Mutating an antibody Fv against a Hymenobacter SMP-30/gluconolactonase/LRE family protein

The target is an SMP-30/gluconolactonase/LRE family protein from Hymenobacter: MEFTVLKTQQFEDKLLVIYDWMKFPFAGPIRNLYAYSAEGDRLWIAEARRLGDFYTGFVGDGRLIKVATWDCFCCILDPETGEIISSEWTK

The starting Fv, with heavy (HC) and light (LC) chains each numbered sequentially: VH: EVQLVESGGGLVQPGGSLRLSCAASGFDLSNYMMHWVRQAPGKGLEWVASIDTYSGDTSYADSVKGRFTISADTSKNTAYLQMNSLRAEDTAVYYCARDFRFAFDYWGQGTLVTVSS VL: DIQMTQSPSSLSASVGDRVTITCRASQSFSNHLAWYQQKPGKAPKLLIYSVSSLYSGVPSRFSGSRSGTDFTLTISSLQPEDFATYYCQQHSYDTYTFGQGTKVEIK

Structure prediction before any mutation:
């Protein structure tokens, strides 16, 4: 598979990568944010906020893993698991 | 072939209840949000309710909150709309629809609900 | 909630005409705007999603565009099968709202 990288962010010892949603199937959750170790190993794939939504870019000052979605939500992710700690509609 | 078939419509008195079914085929219901949209005779379209069939999260139009409940049984590949405390203004053809990019790409044929004394 | 005001409510046109239908939003929202065609006795059919993306199988004479809070469906050359009622639909947060519809009739 060759996913197109849209955005990247370094967070602590992790490289976070948002891939272009257009390469993902429309069926099921679109989980397009991946975390990698410095050695290139995949650590986790971020939880999807809802069916049909996907991550579009990193926001904030980098102190948290804070990510915008296509449905105009801003999610804070757990840096160890990629699970959504909170989400907020941002319009 | 993707197909949605609504059933359960009919004549009911005000204050009554009715349960609509939306049987899906040609796709796995657990992979798509599902919606109910209604259309009163001679009127435009009105969104009613939505369900994320993976998480179970739901949302409702203000006009039906507290009275209608959307649900899904993915083992039967079927979505439902439980309608309670029905009113004359709920009279409409009810469609179920599949989500595609925050729009509705496949629709059923509709089932008529008439609320009348 | 965001209100969608669709105009005109009806229009008459001839085969071959360029037809333009507008939906105006009561406030700005992202690009979650779709257009549907509905013929009498039938369910709506998706034409355009995300403002300007053509749904699979829809003829290229249909196009969508946006200017601020005004969203436009254009039929570049009206065909006999295009006489129908057209609706816009928006999504914001967890709700969906349709415009009131535009009936396109043969002149």
């Amino acid at each position: 598979m060759e996913f197109t990288v849209l955005k990247t962010q370094q967070f602590e010892d992790k490289l976070l990568v948002i891939y272009d949603w257009m390469k993902f199937p429309f069926a099921g959750p679109i989980r397009n944010l991946y975390a990698y170790s410095a050695e290139g190993d995949r650590l986790w794939i971020a939880e999807a906020r809802r069916l049909g939504d996907f991550y579009t870019g990193f926001v904030g000052d980098g102190r948290l893993i804070k990510v915008a979605t296509w449905d105009c939500f801003c999610c804070i992710l757990d840096p160890e698991t990629g699970e959504i700690i909170s989400s907020e509609w941002t319009k | 072939e993707v197909q949605l078939v609504e059933s359960g419509g009919g004549l009911v008195q005000p204050g009554g209840s009715l349960r609509l079914s939306c049987a899906a085929s040609g796709f796995d219901l657990s992979n798509y949000m599902m919606h109910w949209v209604r259309q009163a005779p001679g009127k435009g379209l009105e969104w009613v309710a939505s369900i994320d069939t993976y998480s179970g999260d739901t949302s409702y139009a203000d006009s039906v909150k507290g009275r209608f409940t959307i649900s899904a049984d993915t083992s039967k590949n079927t979505a439902y709309l439980q309608m309670n405390s029905l009113r004359a203004e709920d009279t409409a053809v009810y469609y179920c629809a599949r989500d595609f990019r925050f729009a509705f790409d496949y629709w059923g044929q509709g089932t008529l609900v008439t609320v009348s004394s | 909630d965001i209100q969608m005001t669709q105009s005109p409510s009806s229009l008459s046109a001839s085969v071959g005409d360029r037809v333009t239908i507008t939906c105006r939003a009561s406030q700005s929202f992202s690009n979650h705007l779709a257009w549907y065609q509905q013929k009498p006795g039938k369910a709506p059919k998706l034409l355009i999603y995300s403002v300007s993306s053509l749904y699979s199988g829809v003829p290229s004479r249909f196009s969508g565009s946006r200017s601020g809070t005004d969203f436009t469906l254009t039929i570049s050359s009206l065909q006999p099968e295009d006489f129908a009622t057209y609706y816009c639909q928006q999504h914001s947060y967890d709700t969906y709202t349709f415009g009131q519809g535009t009936k396109v009739e043969i002149k």

All structures and binding changes here are computed predictions, with nothing measured in the lab.

1. LC Ser30→Tyr enlarges a CDR-L1 residue that only grazes target Cys72. The variant underperforms the starting design in silico and is dropped. It has no reliable modelled pose, so the cause is unclear, though the ring may be too bulky here.

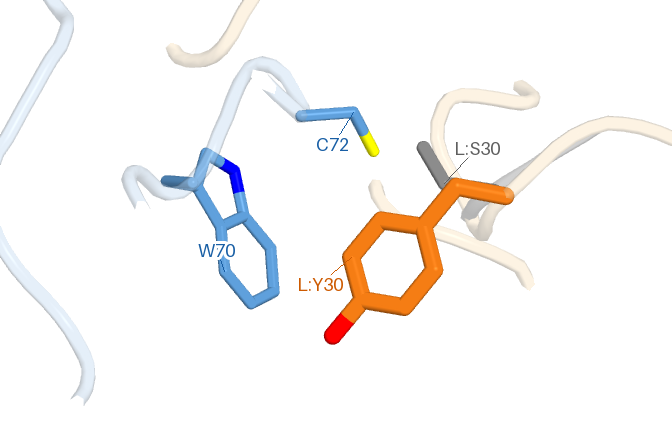
LC Ser30→Tyr beside target Trp70 and Cys72, with the old side chain gray, the new one orange and target residues blue. Here and below, any dashes link polar atoms that lie close in one sampled model; a bond that most other predictions lack is treated as absent in the text.

2. HC Met33→Val + HC Phe102→Tyr + LC Ser92→Asn + LC Tyr93→His alters three loops. Met33 lies against target Arg50 and Leu51, Phe102 against target Arg50, Trp70 and Asp71, Ser92 against target Trp89, and Tyr93 against target Phe73 and Trp89. Predicted binding is weaker, so the starting Fv remains the working design. Tyr102 hydrogen-bonds to target Asp71 but leaves Arg50 and Trp70, while LC His91 loses its own bond to Asp71. His93 gives up target Phe73. Lost aromatic packing is a plausible cause, but no mutation is isolated.

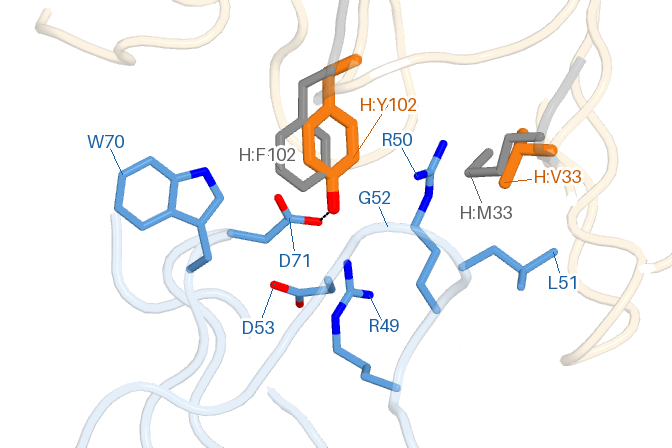
HC Phe102→Tyr and HC Met33→Val, with target residues including Arg50, Leu51, Trp70 and Asp71.

3. HC Asp99→Glu lengthens the CDR-H3 acid that forms a salt bridge with target Arg50. The variant is predicted to bind more tightly and becomes the working design. The bridge persists, and the extra methylene may let the carboxylate meet the arginine at a better distance or angle.

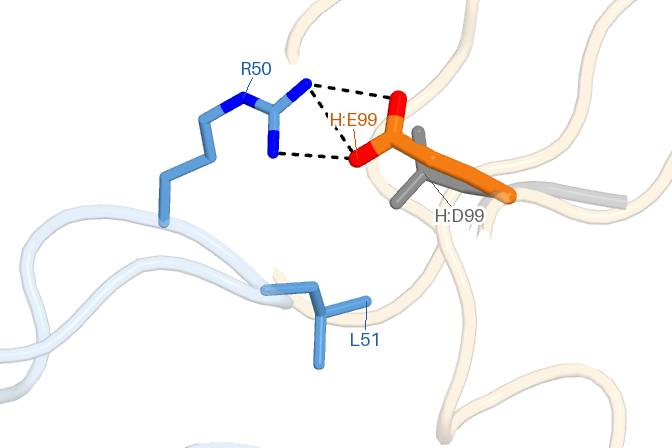
HC Asp99→Glu beside target Arg50 and Leu51.

4. LC Tyr96→Trp replaces a CDR-L3 residue that hydrogen-bonds to target Arg50. Predicted binding is essentially unchanged, and the working design keeps Tyr. Trp96 only brushes that arginine, while HC Phe102 gains contact with target Asp53. Either the hydrogen bond matters little or the new packing offsets its loss.

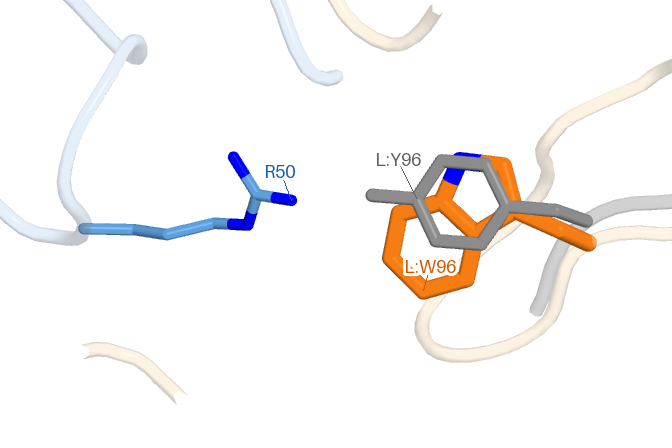
LC Tyr96→Trp beside target Arg50.

5. HC Asp52→Tyr changes a CDR-H2 residue that rests on target Leu51 and hydrogen-bonds to its backbone. This variant underperforms severely in silico and is discarded. No dependable pose emerges; the ring probably cannot fit where the short acid reaches the backbone.

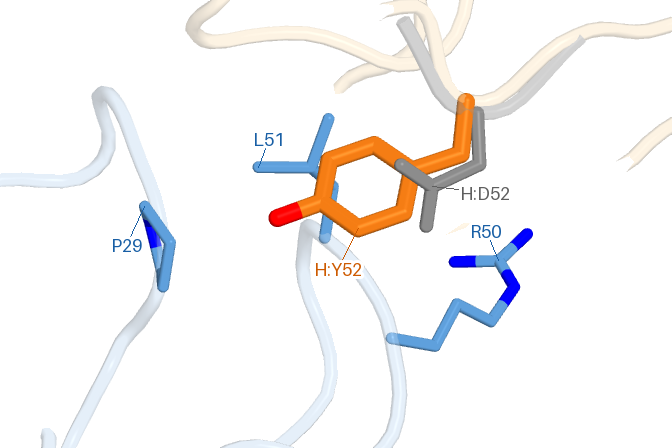
HC Asp52→Tyr laid onto the earlier design's pose, with target Pro29, Arg50 and Leu51.

6. HC Asp52→Ser puts a smaller side chain at the same contact with target Leu51. The variant is predicted to bind more weakly, so Asp stays. Ser52 loses the backbone bond and hardly reaches the leucine, and LC His32 shifts its hydrogen bond from target Trp70 to Asp71. Together, the two substitutions suggest that this site needs a compact acceptor with enough reach.

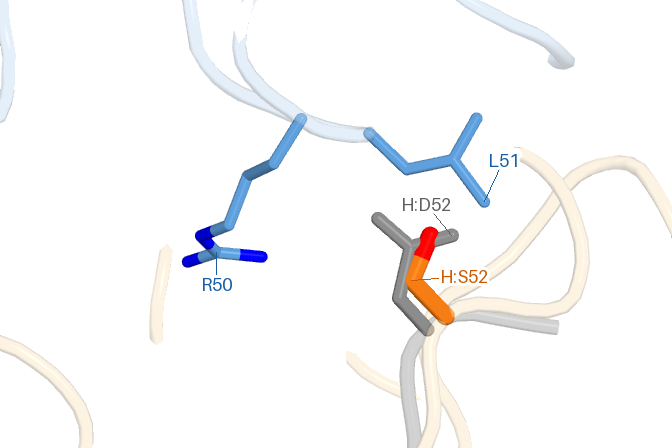
HC Asp52→Ser beside target Arg50 and Leu51.

7. HC Glu99→Asp + HC Arg101→Leu + LC Ser30→Arg + LC Tyr93→Ala changes residues that respectively bridge to target Arg50, touch Phe26, graze Cys72, and cover Phe73 and Trp89. The combination underperforms in silico and is set aside. Leu101 now meets target Trp21, Phe54 and Trp70, and Arg30 hydrogen-bonds to target Thr90 and the Lys91 backbone. However, target Arg50 loses HC 99, HC Phe102 and LC Tyr96 as partners, and Ala93 misses target Phe73. The new contacts apparently cannot repay these losses.

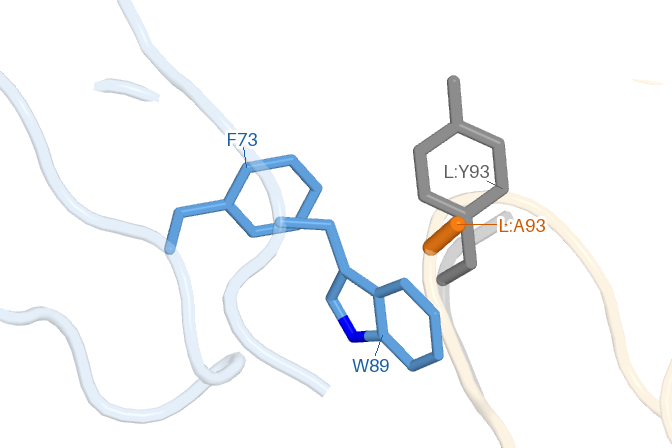
LC Tyr93→Ala beside target Phe73 and Trp89.

8. HC Met33→Leu + HC Tyr54→Glu + HC Phe102→Tyr + LC Ser30→Thr involves all three HC loops. Met33 and Phe102 both contact target Arg50, Tyr54 lies on target Pro29 and Leu51, and Ser30 skims target Cys72. Predicted binding is far weaker, and none of these mutations is kept. Without a trustworthy pose the cause is uncertain, though placing a charge against proline and leucine is likely costly.

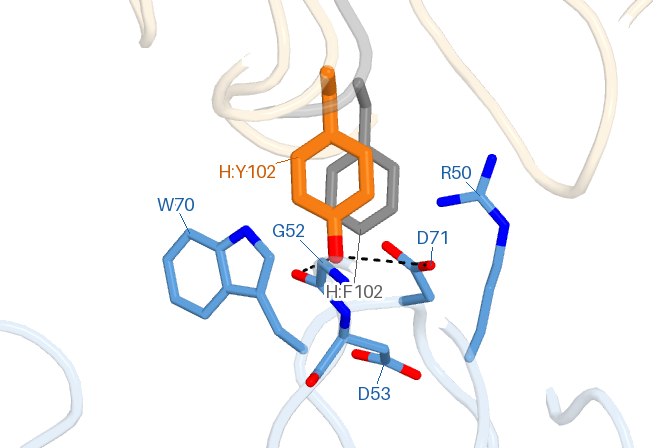
HC Phe102→Tyr with target Arg50, Gly52, Asp53, Trp70 and Asp71.

9. HC Tyr54→Val alone replaces the CDR-H2 ring lying on target Pro29 and Leu51. The variant is predicted to bind much more weakly, and Tyr remains. The complex cannot be modelled with confidence, but hydrophobicity alone seems insufficient: short, branched valine probably cannot span both residues as a broad ring does.

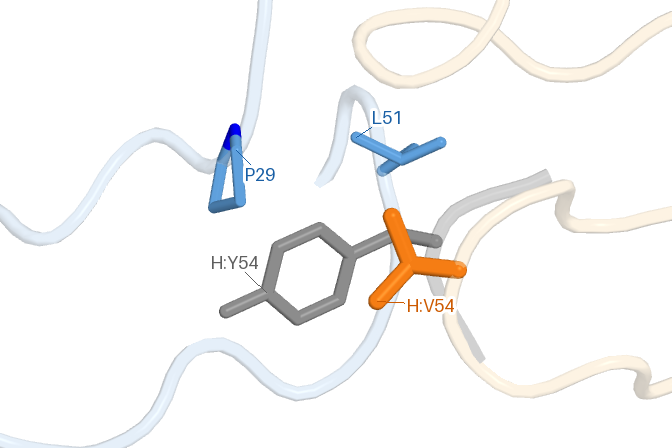
HC Tyr54→Val laid onto the earlier design's pose, with target Pro29 and Leu51.

10. HC Glu99→Asp + LC His32→Pro + LC Val51→Thr + LC Tyr93→His falls mostly on the LC. Glu99 pairs with target Arg50, His32 touches target Trp70 and hydrogen-bonds to its backbone, Val51 has no stable contact, and Tyr93 meets target Phe73 and Trp89. In silico the variant underperforms by a wide margin and is rejected. Its pose is unresolved. Proline cannot donate a hydrogen bond and may distort CDR-L1, but the set also undoes the favorable Glu99.

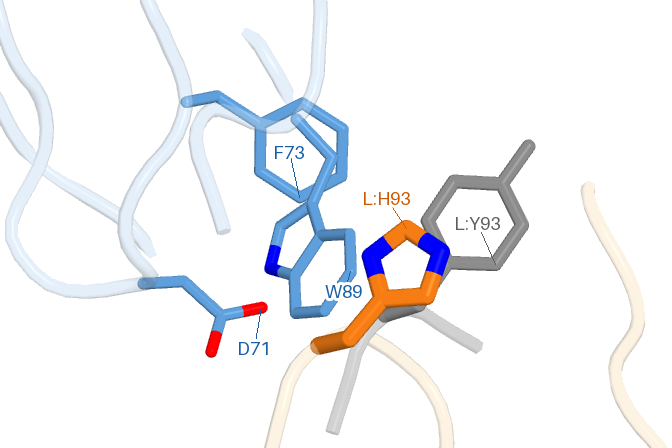
LC Tyr93→His with target Asp71, Phe73 and Trp89.

11. HC Glu99→Leu exchanges the salt-bridge partner of target Arg50 for a nonpolar residue of similar size. Predicted binding falls sharply, so Glu is retained. No reliable pose is found, but leucine presumably leaves the arginine's charge uncompensated within the interface.

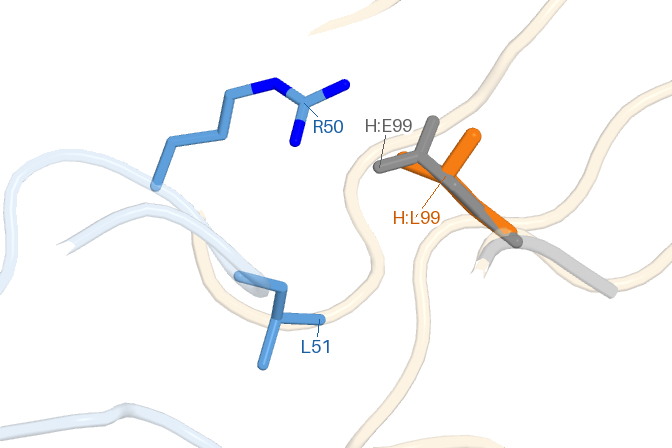
HC Glu99→Leu laid onto the earlier design's pose, with target Arg50 and Leu51.

12. HC Tyr54→Asp + HC Phe100→Leu + HC Arg101→Thr + HC Phe102→Trp alters CDR-H2 and much of CDR-H3. Tyr54 covers target Pro29 and Leu51, Phe100 and Arg101 touch target Phe26, and Phe102 meets target Arg50, Trp70 and Asp71. The variant greatly underperforms in silico and is dropped. It yields no dependable contacts to interpret. Losing the Tyr54 ring could be enough, judging from variant 9, although the other mutations may contribute.

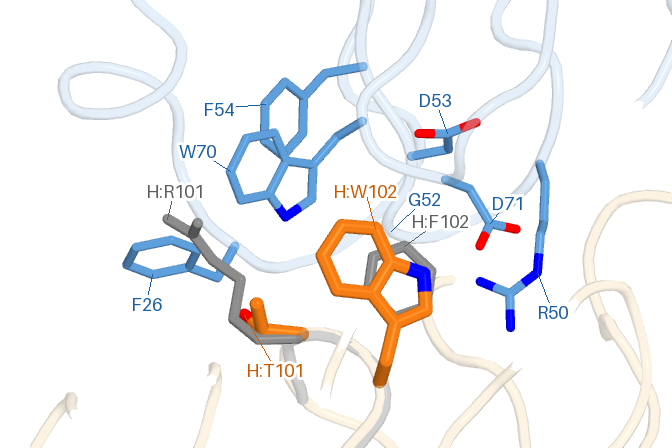
HC Phe102→Trp and HC Arg101→Thr laid onto the earlier design's pose, with target residues including Phe26, Arg50, Trp70 and Asp71.

13. HC Ser30→Pro changes a CDR-H1 residue in marginal contact with target Leu51. The variant is predicted to bind far more weakly, and Ser stays. The new pose is uncertain, and so faint a contact does not explain the loss. Proline restricts the backbone and might displace neighboring HC Asn31 and Tyr32 from the target.

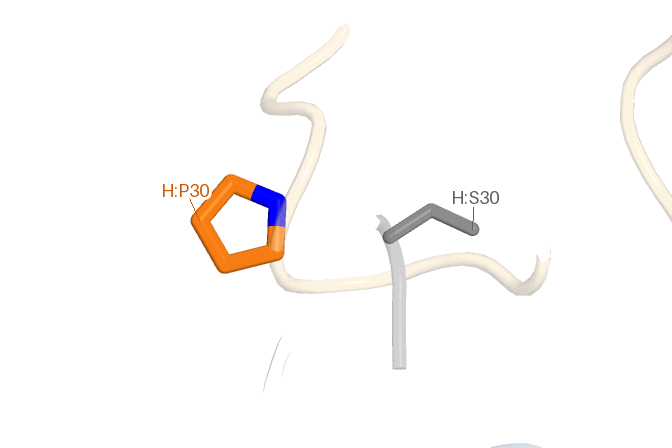
HC Ser30→Pro, with no target residue close enough to be drawn.

14. HC Asn31→Asp adds a charge to a CDR-H1 residue that sits against target Ala27 and Gly28 and forms a backbone-to-backbone hydrogen bond with the glycine. The variant outperforms the working design in silico and replaces it. Asp31 makes the same contacts, so they do not explain the gain; longer-range electrostatics is one possibility.

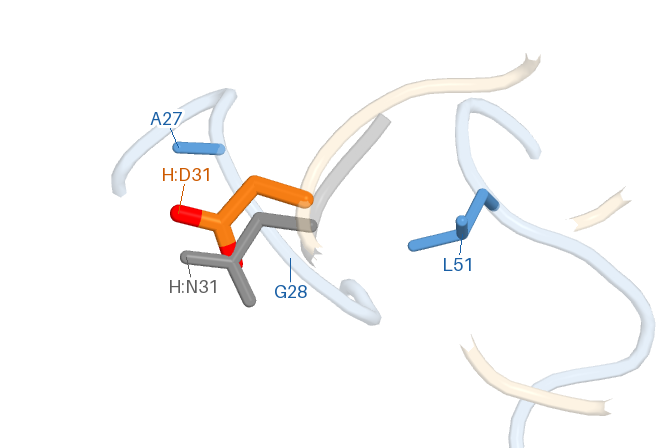
HC Asn31→Asp with target Ala27, Gly28 and Leu51.

15. HC Met33→Val + HC Phe100→Asn + LC Phe29→Tyr + LC Tyr96→Trp spans both chains. Met33 contacts target Arg50 and Leu51, Phe100 touches target Phe26, Phe29 has no lasting contact, and Tyr96 hydrogen-bonds to target Arg50. Predicted binding is tighter, and all four mutations enter the working design. Val33 keeps both partners, while Asn100 and Trp96 only brush theirs. Tyr29 now lies against target Trp89 and Lys91, HC Tyr54 adds packing and a backbone hydrogen bond at target Ala48, and HC Arg101 reaches target Trp70. These additions may outweigh the losses, but the credit belongs to the set.

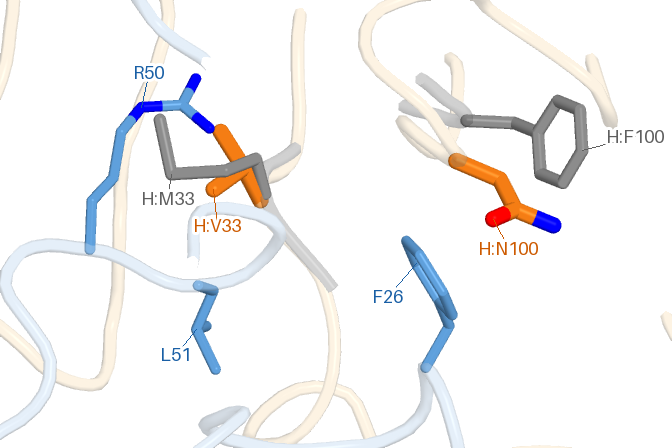
HC Met33→Val and HC Phe100→Asn with target Phe26, Arg50 and Leu51.

16. HC Glu99→Leu replaces the acid paired with target Arg50, now in the updated working design. The variant underperforms heavily in silico and is not kept. Leu99 makes no stable contact, and HC Val33 and Phe102 also lose their packing on that arginine, while HC Arg101 moves from target Trp70 to Pro25 and Ile30. The salt bridge may therefore organize the surrounding packing as well as balance the charge.

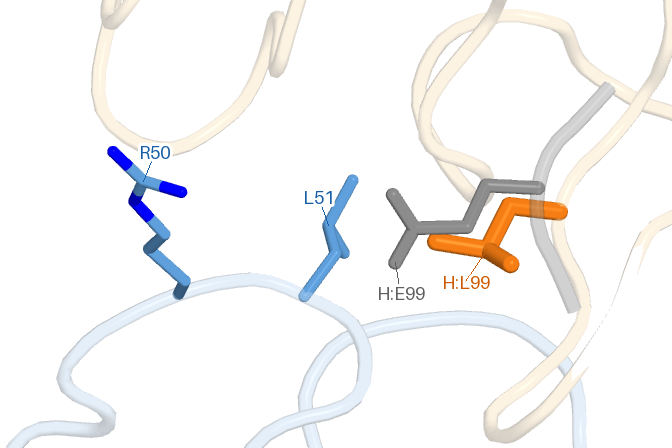
HC Glu99→Leu beside target Arg50 and Leu51.

The best design overall is variant 15, which has a confidently modelled interface and is predicted to bind far more tightly than the start. It carries HC Asn31→Asp + HC Met33→Val + HC Asp99→Glu + HC Phe100→Asn + LC Phe29→Tyr + LC Tyr96→Trp.

Its sequence: VH: EVQLVESGGGLVQPGGSLRLSCAASGFDLSDYVMHWVRQAPGKGLEWVASIDTYSGDTSYADSVKGRFTISADTSKNTAYLQMNSLRAEDTAVYYCARENRFAFDYWGQGTLVTVSS VL: DIQMTQSPSSLSASVGDRVTITCRASQSYSNHLAWYQQKPGKAPKLLIYSVSSLYSGVPSRFSGSRSGTDFTLTISSLQPEDFATYYCQQHSYDTWTFGQGTKVEIK

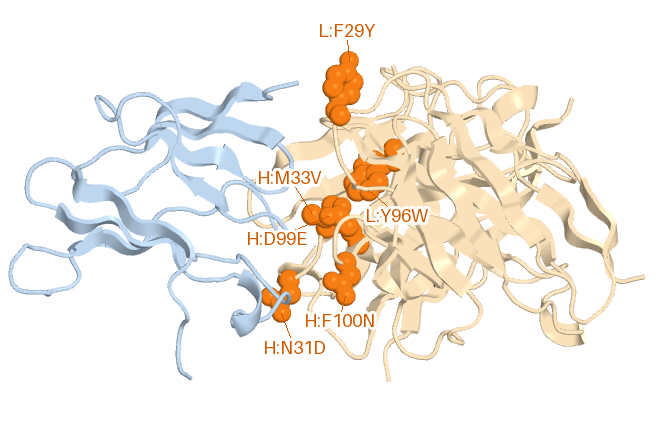
The whole final complex, with the target pale blue, the binder pale orange and side chains that differ from the start as orange spheres.

The predictions favor a binder built around target Arg50 and Leu51. Single mutations give the clearest guidance: an acid at HC 99 to pair with the arginine, preferably Glu; Asp at HC 52 to reach the leucine's backbone; Tyr at HC 54 across target Pro29 and Leu51; and Asp over Asn at HC 31, beside target Ala27 and Gly28.

With less direct support, they favor a nonpolar residue at HC 33, Phe at HC 102 against target Arg50 and Trp70, His at LC 32 and LC 91 to hydrogen-bond with target Trp70 and Asp71, and Tyr at LC 29 and LC 93 around target Trp89. LC 96 accepts either Tyr or Trp. They disfavor a nonpolar residue at HC 99, a bulky or shortened side chain at HC 52, loss of the HC 54 ring, Pro at HC 30, Tyr at LC 30, and new contacts gained at the expense of the salt bridge to target Arg50.